Mutations in a minibinder against an Xcc1710-like protein

The target is an Xcc1710-like domain-containing protein from Alphaproteobacteria.

Target sequence: MTQRRPRVWKSSRPRKRPDPLEFKEVTSQQETAISSYGDGGFRIGEQRSKGSILITPKGYYPWDAVEMASATLDNLKLIMDQSADIDILLVGTGDNMRPLNKPLRTSLEAAGIAVDIMATGAAARTYNILLAEGRKVAAALIAID

Starting binder sequence: GKEIDVEIDFVSGRAYATILVREKTKNGSPIKDLQLYLVVNSEEELKEAEKSEKKMKKLRKFLKKEFRKFLKKKFQ

Folding the sequences together gives this model.
């Protein structure tokens, strides 16, 4: 059973003081926290949203992209329009990592938005962490089952 | 029923070990997540483990077991 476990996980090797494994709860005071994802949609706070979603500091909105090939500047206009309030856009590309169209990424970055791209589950989890840390984060998430 | 999923995510040079307690229907539809995380201080070793599916699978299994112990203590 136990092949050598990675040392960083089994023994916790802090140099200054021993830290036991401490799990921190992701909590956010923002109403746009993602409560769950999957089954073709997302739950934001207490409300269910079917399909892909855009989340900005001002709220959440349907996104008509069903896959990454459907992402355009037109359907990301809300992100561009709010660029002054967004430092980071997390793009969730569905079940698997897929690239963002380079001209689209360039346009977002030219507006001052740092773009991170990952599978939707990772994007949703990372969004919640960054939101809880008080970052100006937005998300564009392709729905997954 | 409730499931425990362990995911390792990287953001801007940081590594998080994220744990979800997912409440799902019998058909597997997610209802509500409780997310917890651990900030990994030794990102290089975690990134090396990420290069191997076998090492990552063992790491997830280990973290899942440790997390269940943590949950029992916290929510007895």
């Amino acid at each position: 059973m136990t092949q050598r476990r990675p040392r960083v996980w089994k023994s916790s090797r802090p140099r200054k003081r021993p830290d036991p494994l401490e799990f921190k709860e992701v909590t956010s005071q923002q109403e746009t926290a993602i409560s769950s994802y999957g089954d073709g949609g997302f739950r934001i706070g207490e409300q269910r949203s079917k399909g892909s979603i855009l989340i900005t500091p001002k709220g959440y909105y349907p996104w008509d992209a069903v896959e990454m090939a459907s992402a355009t500047l037109d359907n990301l206009k809300l992100i561009m329009d709010q660029s002054a309030d967004i430092d980071i856009l997390l793009v969730g590309t569905g079940d698997n990592m897929r690239p963002l169209n380079k001209p689209l990424r360039t346009s977002l970055e030219a507006a001052g938005i740092a773009v991170d791209i990952m599978a939707t589950g990772a994007a949703a989890r990372t969004y919640n962490i960054l939101l809880a840390e008080g970052r100006k984060v937005a998300a564009a998430l392709i729905a997954i089952d | 029923g409730k499931e425990i999923d362990v995911e390792i995510d990287f953001v801007s040079g940081r590594a998080y070990a994220t744990i979800l307690v997912r409440e799902k229907t019998k058909n597997g539809s997610p209802i509500k997540d409780l997310q917890l995380y651990l900030v990994v201080n030794s990102e290089e070793e975690l990134k090396e483990a990420e290069k191997s599916e076998k090492k990552m699978k063992k790491l997830r299994k280990f973290l899942k077991k440790e997390f269940r112990k943590f949950l029992k203590k916290k929510f007895q």

All structures and binding outcomes here are predictions from modeled complexes, and none has been measured.

Trial 1 makes Ala17Leu in the binder's second strand and is predicted to be neutral. Alanine has no steady target contact, while leucine reaches the target's Phe23. Elsewhere, binder Val11 gains target Met118, but binder Leu20 and Leu36 lose target Arg125 and Lys24, respectively. The gains and losses may cancel, and the starting design remains the parent sequence.

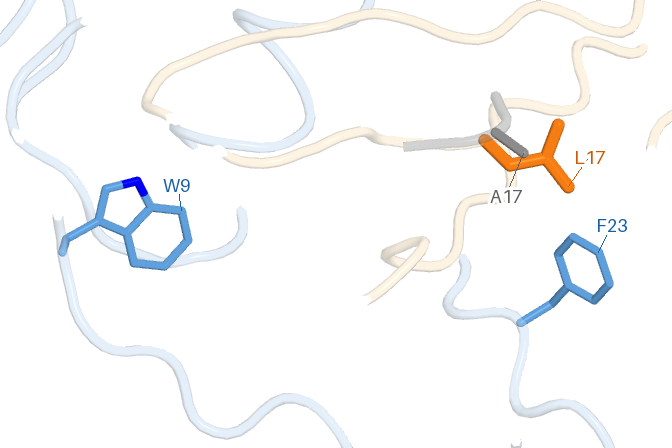
Ala17Leu with target Trp9 and Phe23, showing the old side chain in gray, the new one in orange and target residues in blue. Throughout, dashed lines are the polar contacts of just the one model drawn; the text counts only contacts that most of the models share.

Trial 2 introduces Asp9Arg in the first strand, and predicted affinity falls. The aspartate lies against target Ala122 and forms a salt bridge with target Arg125. The variant cannot be placed with confidence, but reversing the charge plausibly turns that attraction into repulsion. Asp9 stays.

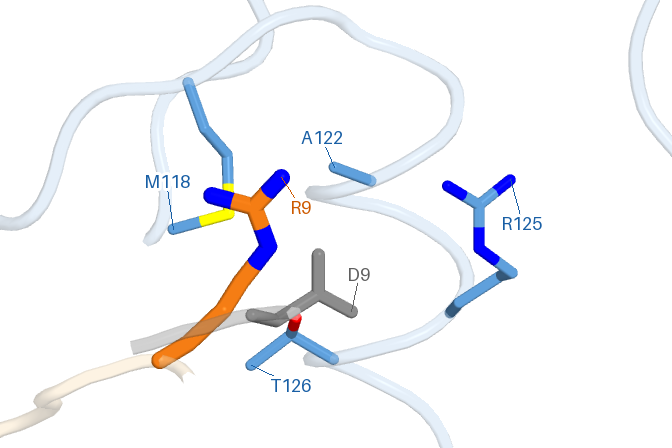
Asp9Arg with target Met118, Ala122, Arg125 and Thr126.

Trial 3, Leu59Trp+Phe62Tyr, gives a poorer predicted binder. Both original residues sit in the binder's second helix and rest against target Trp9. The variant has no reliable pose. Extra bulk at 59 or the added hydroxyl at 62 could disturb this hydrophobic patch, but their effects cannot be separated. Neither is kept.

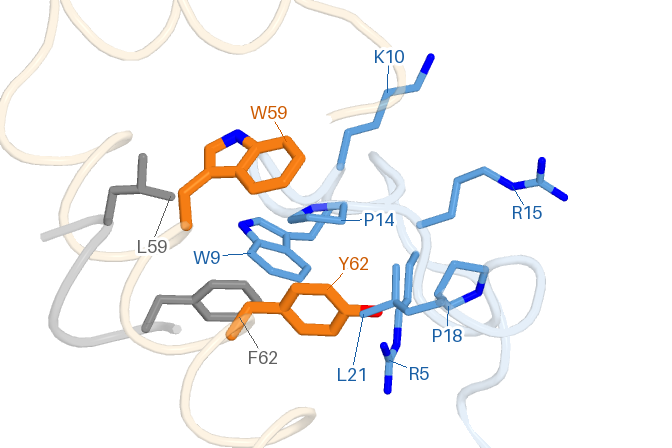
Leu59Trp+Phe62Tyr with nearby target residues, including Trp9, Pro18 and Leu21.

In trial 4, Leu46Tyr is predicted to weaken binding. Leu46, in the first helix, has no lasting contact with the target, and the tyrosine variant's placement is uncertain. The contacts offer no explanation, though the larger ring might fit poorly within the binder itself. The mutation is dropped.

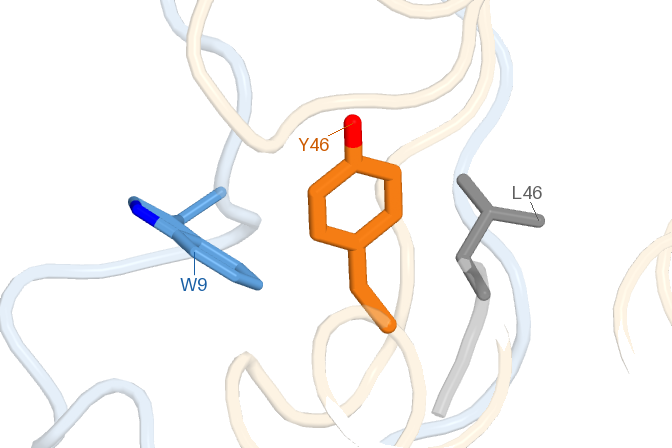
Leu46Tyr with target Trp9.

Trial 5 combines Thr18Gln+Leu46Trp and is predicted to be severely damaging. Thr18, in the second strand, lies against target Arg125, whereas Leu46 has no steady partner on the target. No trustworthy pose emerges. Glutamine gives up the beta-branching that suits a strand, and tryptophan puts another large ring at 46, so either or both could be responsible. The parent sequence is unchanged.

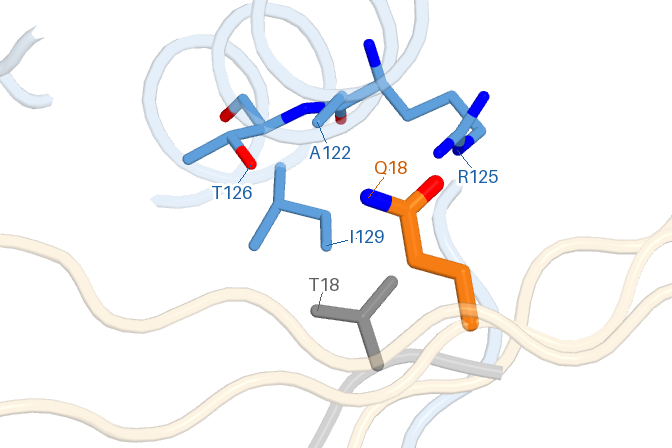
Thr18Gln with target Ala122, Arg125, Thr126 and Ile129.

Trial 6 tests Phe67Leu in the second helix, which is predicted to be deleterious. Phe67 is one of several hydrophobic binder residues gathered around target Phe23. The variant's pose is uncertain, but leucine is smaller and lacks a flat aromatic face, so it may cover the target's ring less well. Phe67 is retained.

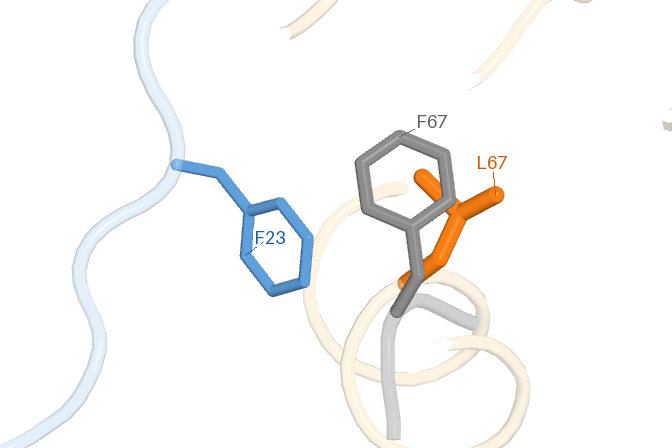
Phe67Leu with target Phe23.

With Ile31Ser in trial 7, predicted affinity falls. Ile31, at the start of the third strand, hydrogen-bonds through its backbone to target Ser36. Serine could make the same bond in principle, but the variant has no dependable pose. A small polar residue may support this end of the strand less well than a bulky hydrophobic one. It is not adopted.

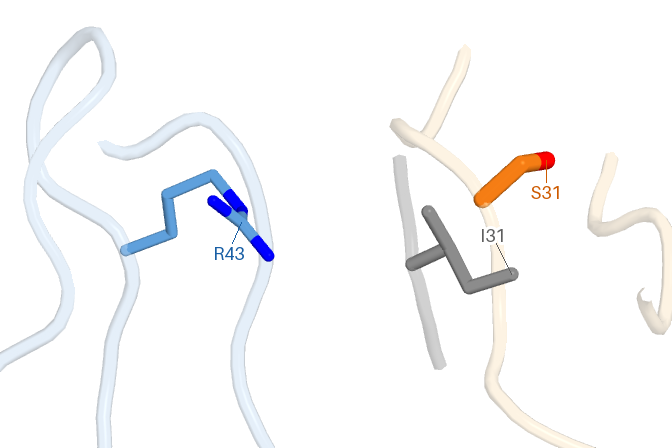
Ile31Ser with target Arg43.

Trial 8, Leu46Asp, is predicted to be damaging. The leucine has no steady target contact to lose, and the aspartate variant cannot be positioned reliably. Tyrosine, tryptophan (in a pair) and aspartate have now all appeared in poorer predicted binders. Leucine's size and hydrophobicity may help the binder hold its shape, and it stays.

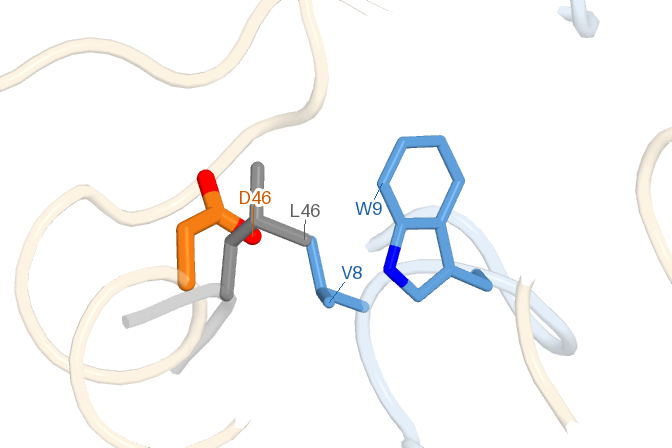
Leu46Asp laid onto the earlier design's pose, with target Val8 and Trp9.

Trial 9 makes Val40Lys at the far end of the third strand, and predicted affinity rises sharply. Valine has no steady target contact. Lysine pairs its backbone with that of target Glu22 and lies against both Glu22 and target Lys24, extending the pairing between binder and target strands. Its long, positively charged side chain may suit the neighboring glutamate, although no salt bridge is seen.

The pose also shifts. Binder Val11 gains target Met118, while binder Leu20, Arg22 and Pro30 lose contacts with target Tyr37 and Gly38. In the starting design, binder Gln35 pairs with target Val26 and binder Tyr37 with target Lys24, a pattern that would put position 39 opposite Glu22. Finding position 40 there suggests that the strand has slipped by one residue, so the benefit may come from the whole new alignment. This variant becomes the parent sequence.

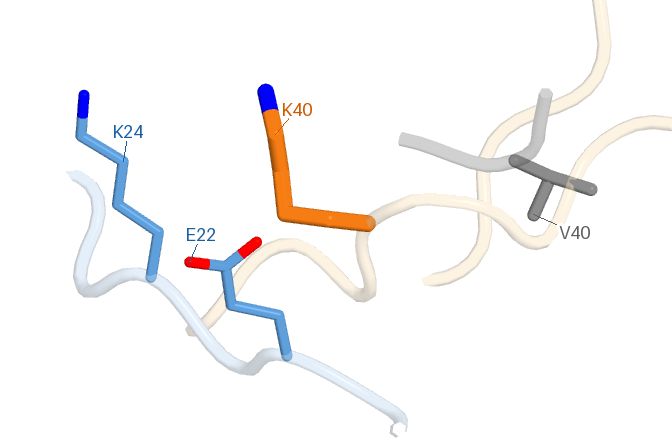
Val40Lys with target Glu22 and Lys24, the old binder laid onto the new pose.

In trial 10, Ile31Phe is predicted to be tolerated, with no clear gain. Isoleucine now rests on target Asp39, while phenylalanine only grazes target Ser36. The pose moves, bringing binder Val11 against target Ile129 and Leu130 and away from Met118, and binder Asp9 trades packing on target Ala122 for packing on Arg125. Given the earlier serine result, hydrophobic bulk may matter more at 31 than exact shape. The parent sequence keeps isoleucine.

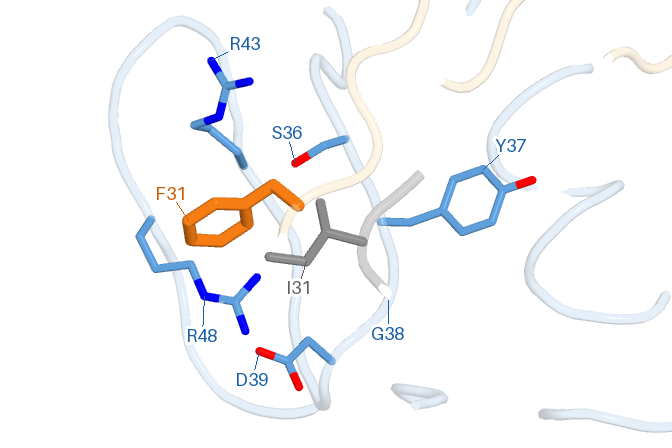
Ile31Phe with nearby target residues, including Ser36, Asp39, Arg43 and Arg48.

Trial 11 introduces Glu45Lys in the first helix and gives a much poorer predicted binder. Glu45 touched target Val8 in the starting design, but it has no steady contact in the present parent sequence, and neither does lysine. Binder Arg22 even regains its hydrogen bond to the backbone of target Tyr37. The contacts do not account for the loss, and Glu45 stays.

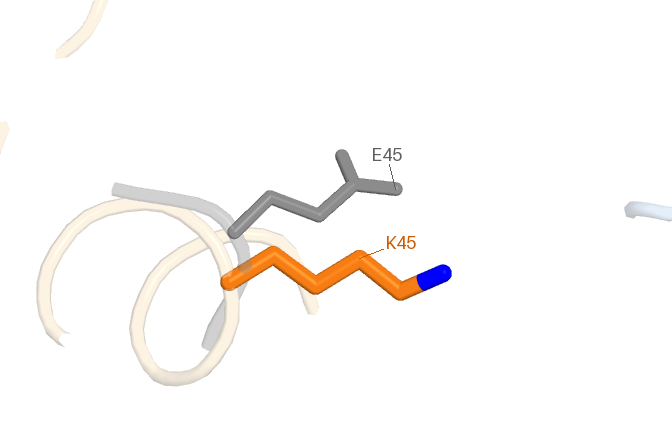
Glu45Lys, the old binder laid onto the new pose, with no target residue close enough to draw.

Trial 12, Ile4Tyr+Val39Ile, is predicted to be advantageous. Position 4, in the first strand, makes no steady target contact with either residue. Position 39, in the third strand, meets target Phe23 both before and after, and isoleucine's extra carbon may fill the space beside the ring better.

Elsewhere, binder Asp9 and Val11 settle onto target Ile129, and binder Ser12 hydrogen-bonds to target Glu133. Contacts with target Ala122 and Met118 disappear, as does the salt bridge from binder Glu7 to target Arg125. This trial alone cannot divide the credit between the mutations, and both enter the parent sequence.

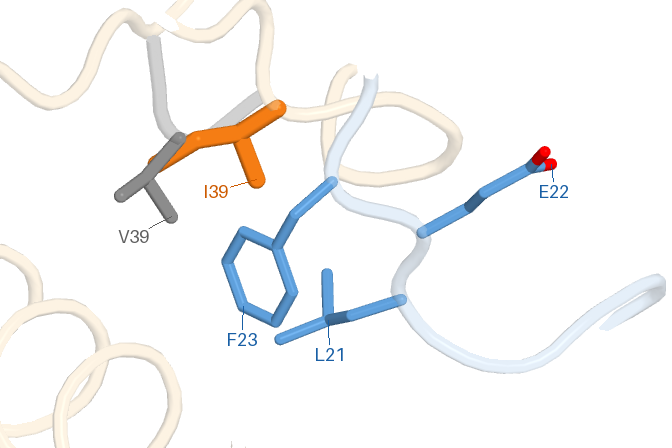
Val39Ile with target Leu21, Glu22 and Phe23.

In trial 13, Ser29Ile is predicted to weaken binding greatly. Ser29, in the loop before the third strand, hydrogen-bonds through its backbone to target Asp39 and lies against Asp39 and target Asp145. Isoleucine instead contacts target Tyr37 and pairs with its backbone as the pose shifts. The recently gained contacts with target Ile129 and Glu133 are lost, and binder Arg14 approaches the like-charged target Arg135. A new salt bridge from binder Lys24 to target Asp39 is evidently not enough to compensate. A branched hydrocarbon probably suits this acidic spot less well than a small polar residue, and Ser29 is kept.

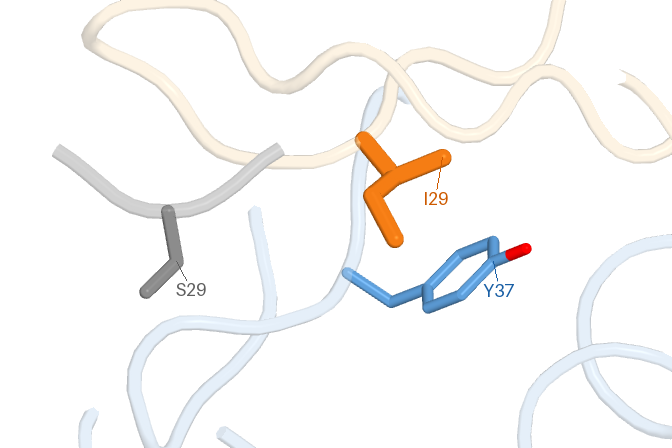
Ser29Ile with target Tyr37, the old binder laid onto the new pose.

Trial 14 pairs Ser29Ile+Ile31Phe, and predicted affinity falls. Position 29 gives up its hydrogen bond and its contact with target Asp145, and only brushes target Asp39. Position 31 leaves target Asp39 and Arg48 for Ser36. Binder Leu34 gains target Ile34, but binder Gln35 loses target Glu25 and binder Asp9 loses target Ile129. The drop is smaller than with Ser29Ile alone, so phenylalanine may soften the effect of losing the serine. Neither mutation is carried forward.

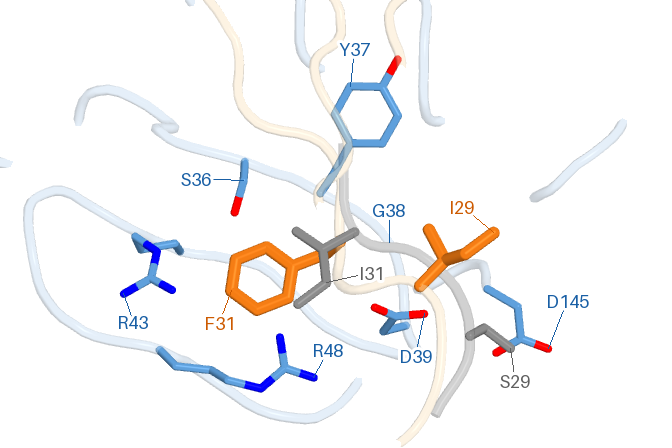
Ser29Ile+Ile31Phe with nearby target residues, including Ser36, Asp39, Arg48 and Asp145.

Pro30Glu, in trial 15, is predicted to be neutral. The loop proline only skims target Gly38, Asp39 and Asp145. Glutamate hydrogen-bonds to target Ser36 and forms salt bridges with target Arg43 and Arg48. Backbone bonds also form nearby, but binder Asp9, Leu20 and Ser29 lose packing against the target. Exposed salt bridges compete with water, and replacing proline may loosen the loop, which could explain why well-matched charges bring no net gain. Pro30 remains.

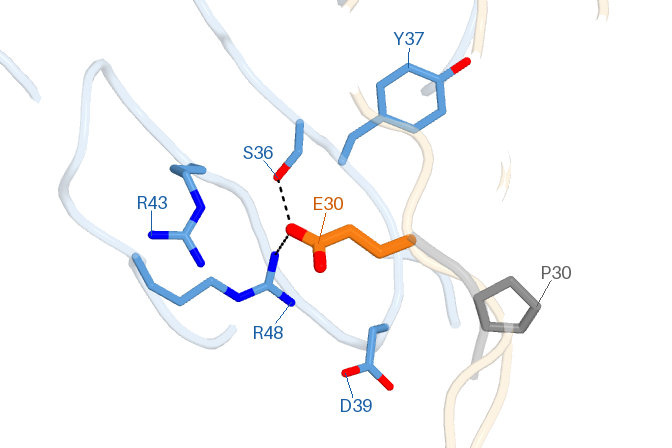
Pro30Glu with target Ser36, Tyr37, Asp39, Arg43 and Arg48.

Trial 16, Leu34Ile+Asn41Ala, is predicted to be strongly deleterious. In the third strand, isoleucine keeps Leu34's backbone pairing with target Ser35 and its contact with target Tyr37, but loses target Ser36. Just beyond the strand, Asn41 lies against target Asp19 and hydrogen-bonds to the backbone of target Pro20, whereas alanine has no amide and only slight contact with target Leu21. Binder Gln35 also loses target Glu25, and binder Asp9 loses target Ile129. Altered branching at 34, the missing amide at 41, or both may loosen the strand. Both mutations are discarded.

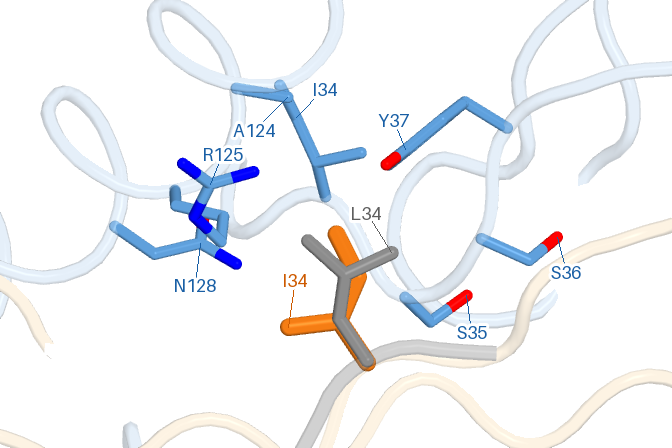
Leu34Ile with nearby target residues, including Ser35, Ser36, Tyr37 and Arg125.

Trial 17 makes Lys32Thr in the third strand and leaves predicted affinity about the same. Both residues pair with the backbone of target Tyr37 and pack against that residue, which suggests that lysine's charge and length are dispensable. Binder Pro30 engages target Asp39 and Asp145 more closely, and binder Leu20 trades target Tyr37 for Arg125. The parent sequence keeps Lys32.

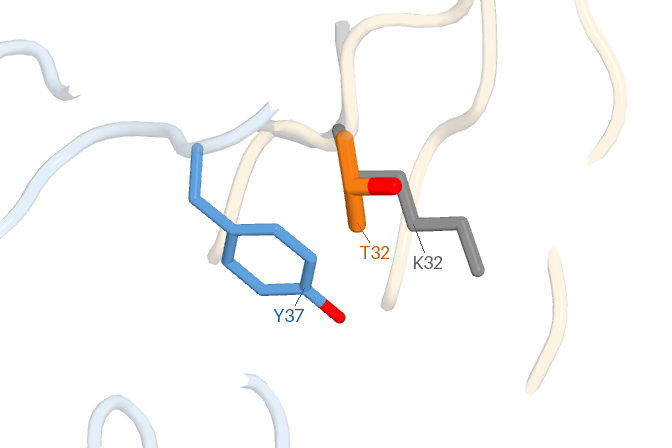
Lys32Thr with target Tyr37.

In trial 18, the reversion Tyr4Ile is predicted to be neutral. Neither residue has a steady target contact, and binder Pro30 gains a backbone bond to target Asp39. This variant retains Ile39 without the tyrosine, so Val39Ile appears to account for the predicted gain in trial 12. With no advantage to reverting, Tyr4 stays.

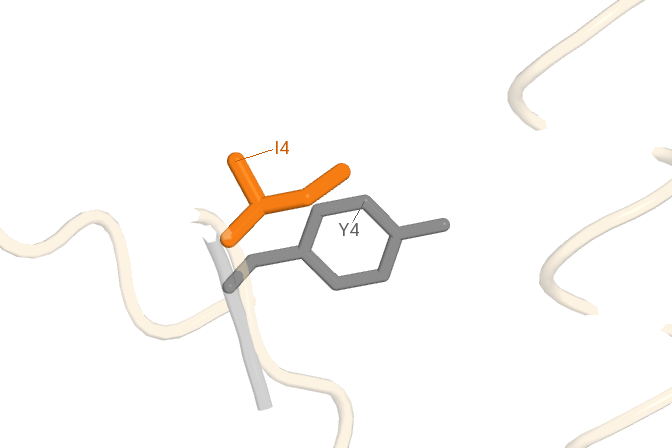
Tyr4Ile, with no target residue close enough to draw.

The best design overall is that of trial 12, carrying Ile4Tyr+Val39Ile+Val40Lys. It is a far better predicted binder than the starting design, and its interface is modeled with confidence.

Final binder sequence: GKEYDVEIDFVSGRAYATILVREKTKNGSPIKDLQLYLIKNSEEELKEAEKSEKKMKKLRKFLKKEFRKFLKKKFQ

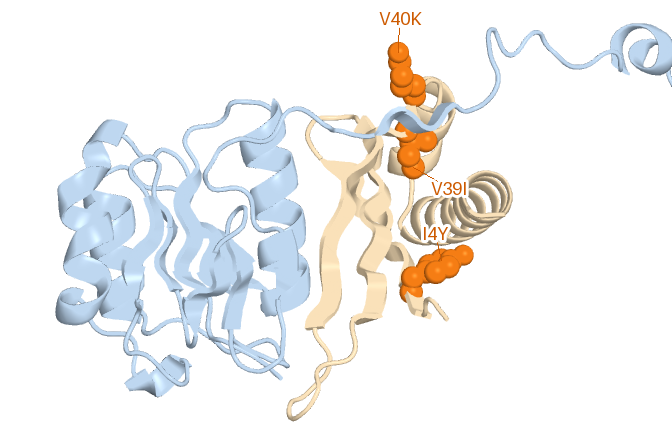
The final complex, with the target in pale blue, the binder in pale orange and the side chains changed by Ile4Tyr+Val39Ile+Val40Lys as orange spheres.

For this target, the predictions favor a long binder strand that pairs with exposed target backbone. Binder Lys32, Leu34, Leu36, Leu38 and Lys40 pair with target Tyr37, Ser35, Val26, Lys24 and Glu22, respectively. Lysine is strongly preferred to valine at 40, while threonine serves as well as lysine at 32. The strand is flanked by small polar Ser29, beside target Asp39 and Asp145, and by Asn41, whose amide suits the backbone of target Pro20. Position 31 appears to need a bulky hydrophobic residue.

The predictions also favor generous hydrophobic cover for target Phe23, supplied by binder Ile39, Tyr37, Phe67 and Phe70, with binder Phe62 and Leu63 against target Leu21. Along the target's helix, acidic binder Asp9 meets Arg125, binder Val11 covers Ile129 and Leu130, and the hydroxyls of binder Ser12 and Tyr16 suit Glu133.

In the binder, the predictions argue against arginine at 9, isoleucine at 29, serine at 31 and leucine at 67, and against the pairs Leu59Trp+Phe62Tyr, Thr18Gln+Leu46Trp and Leu34Ile+Asn41Ala. They favor keeping Glu45 and Leu46, although neither steadily touches the target in the final complex. Added contacts, even salt bridges, bring no predicted benefit in several trials where packing is lost elsewhere.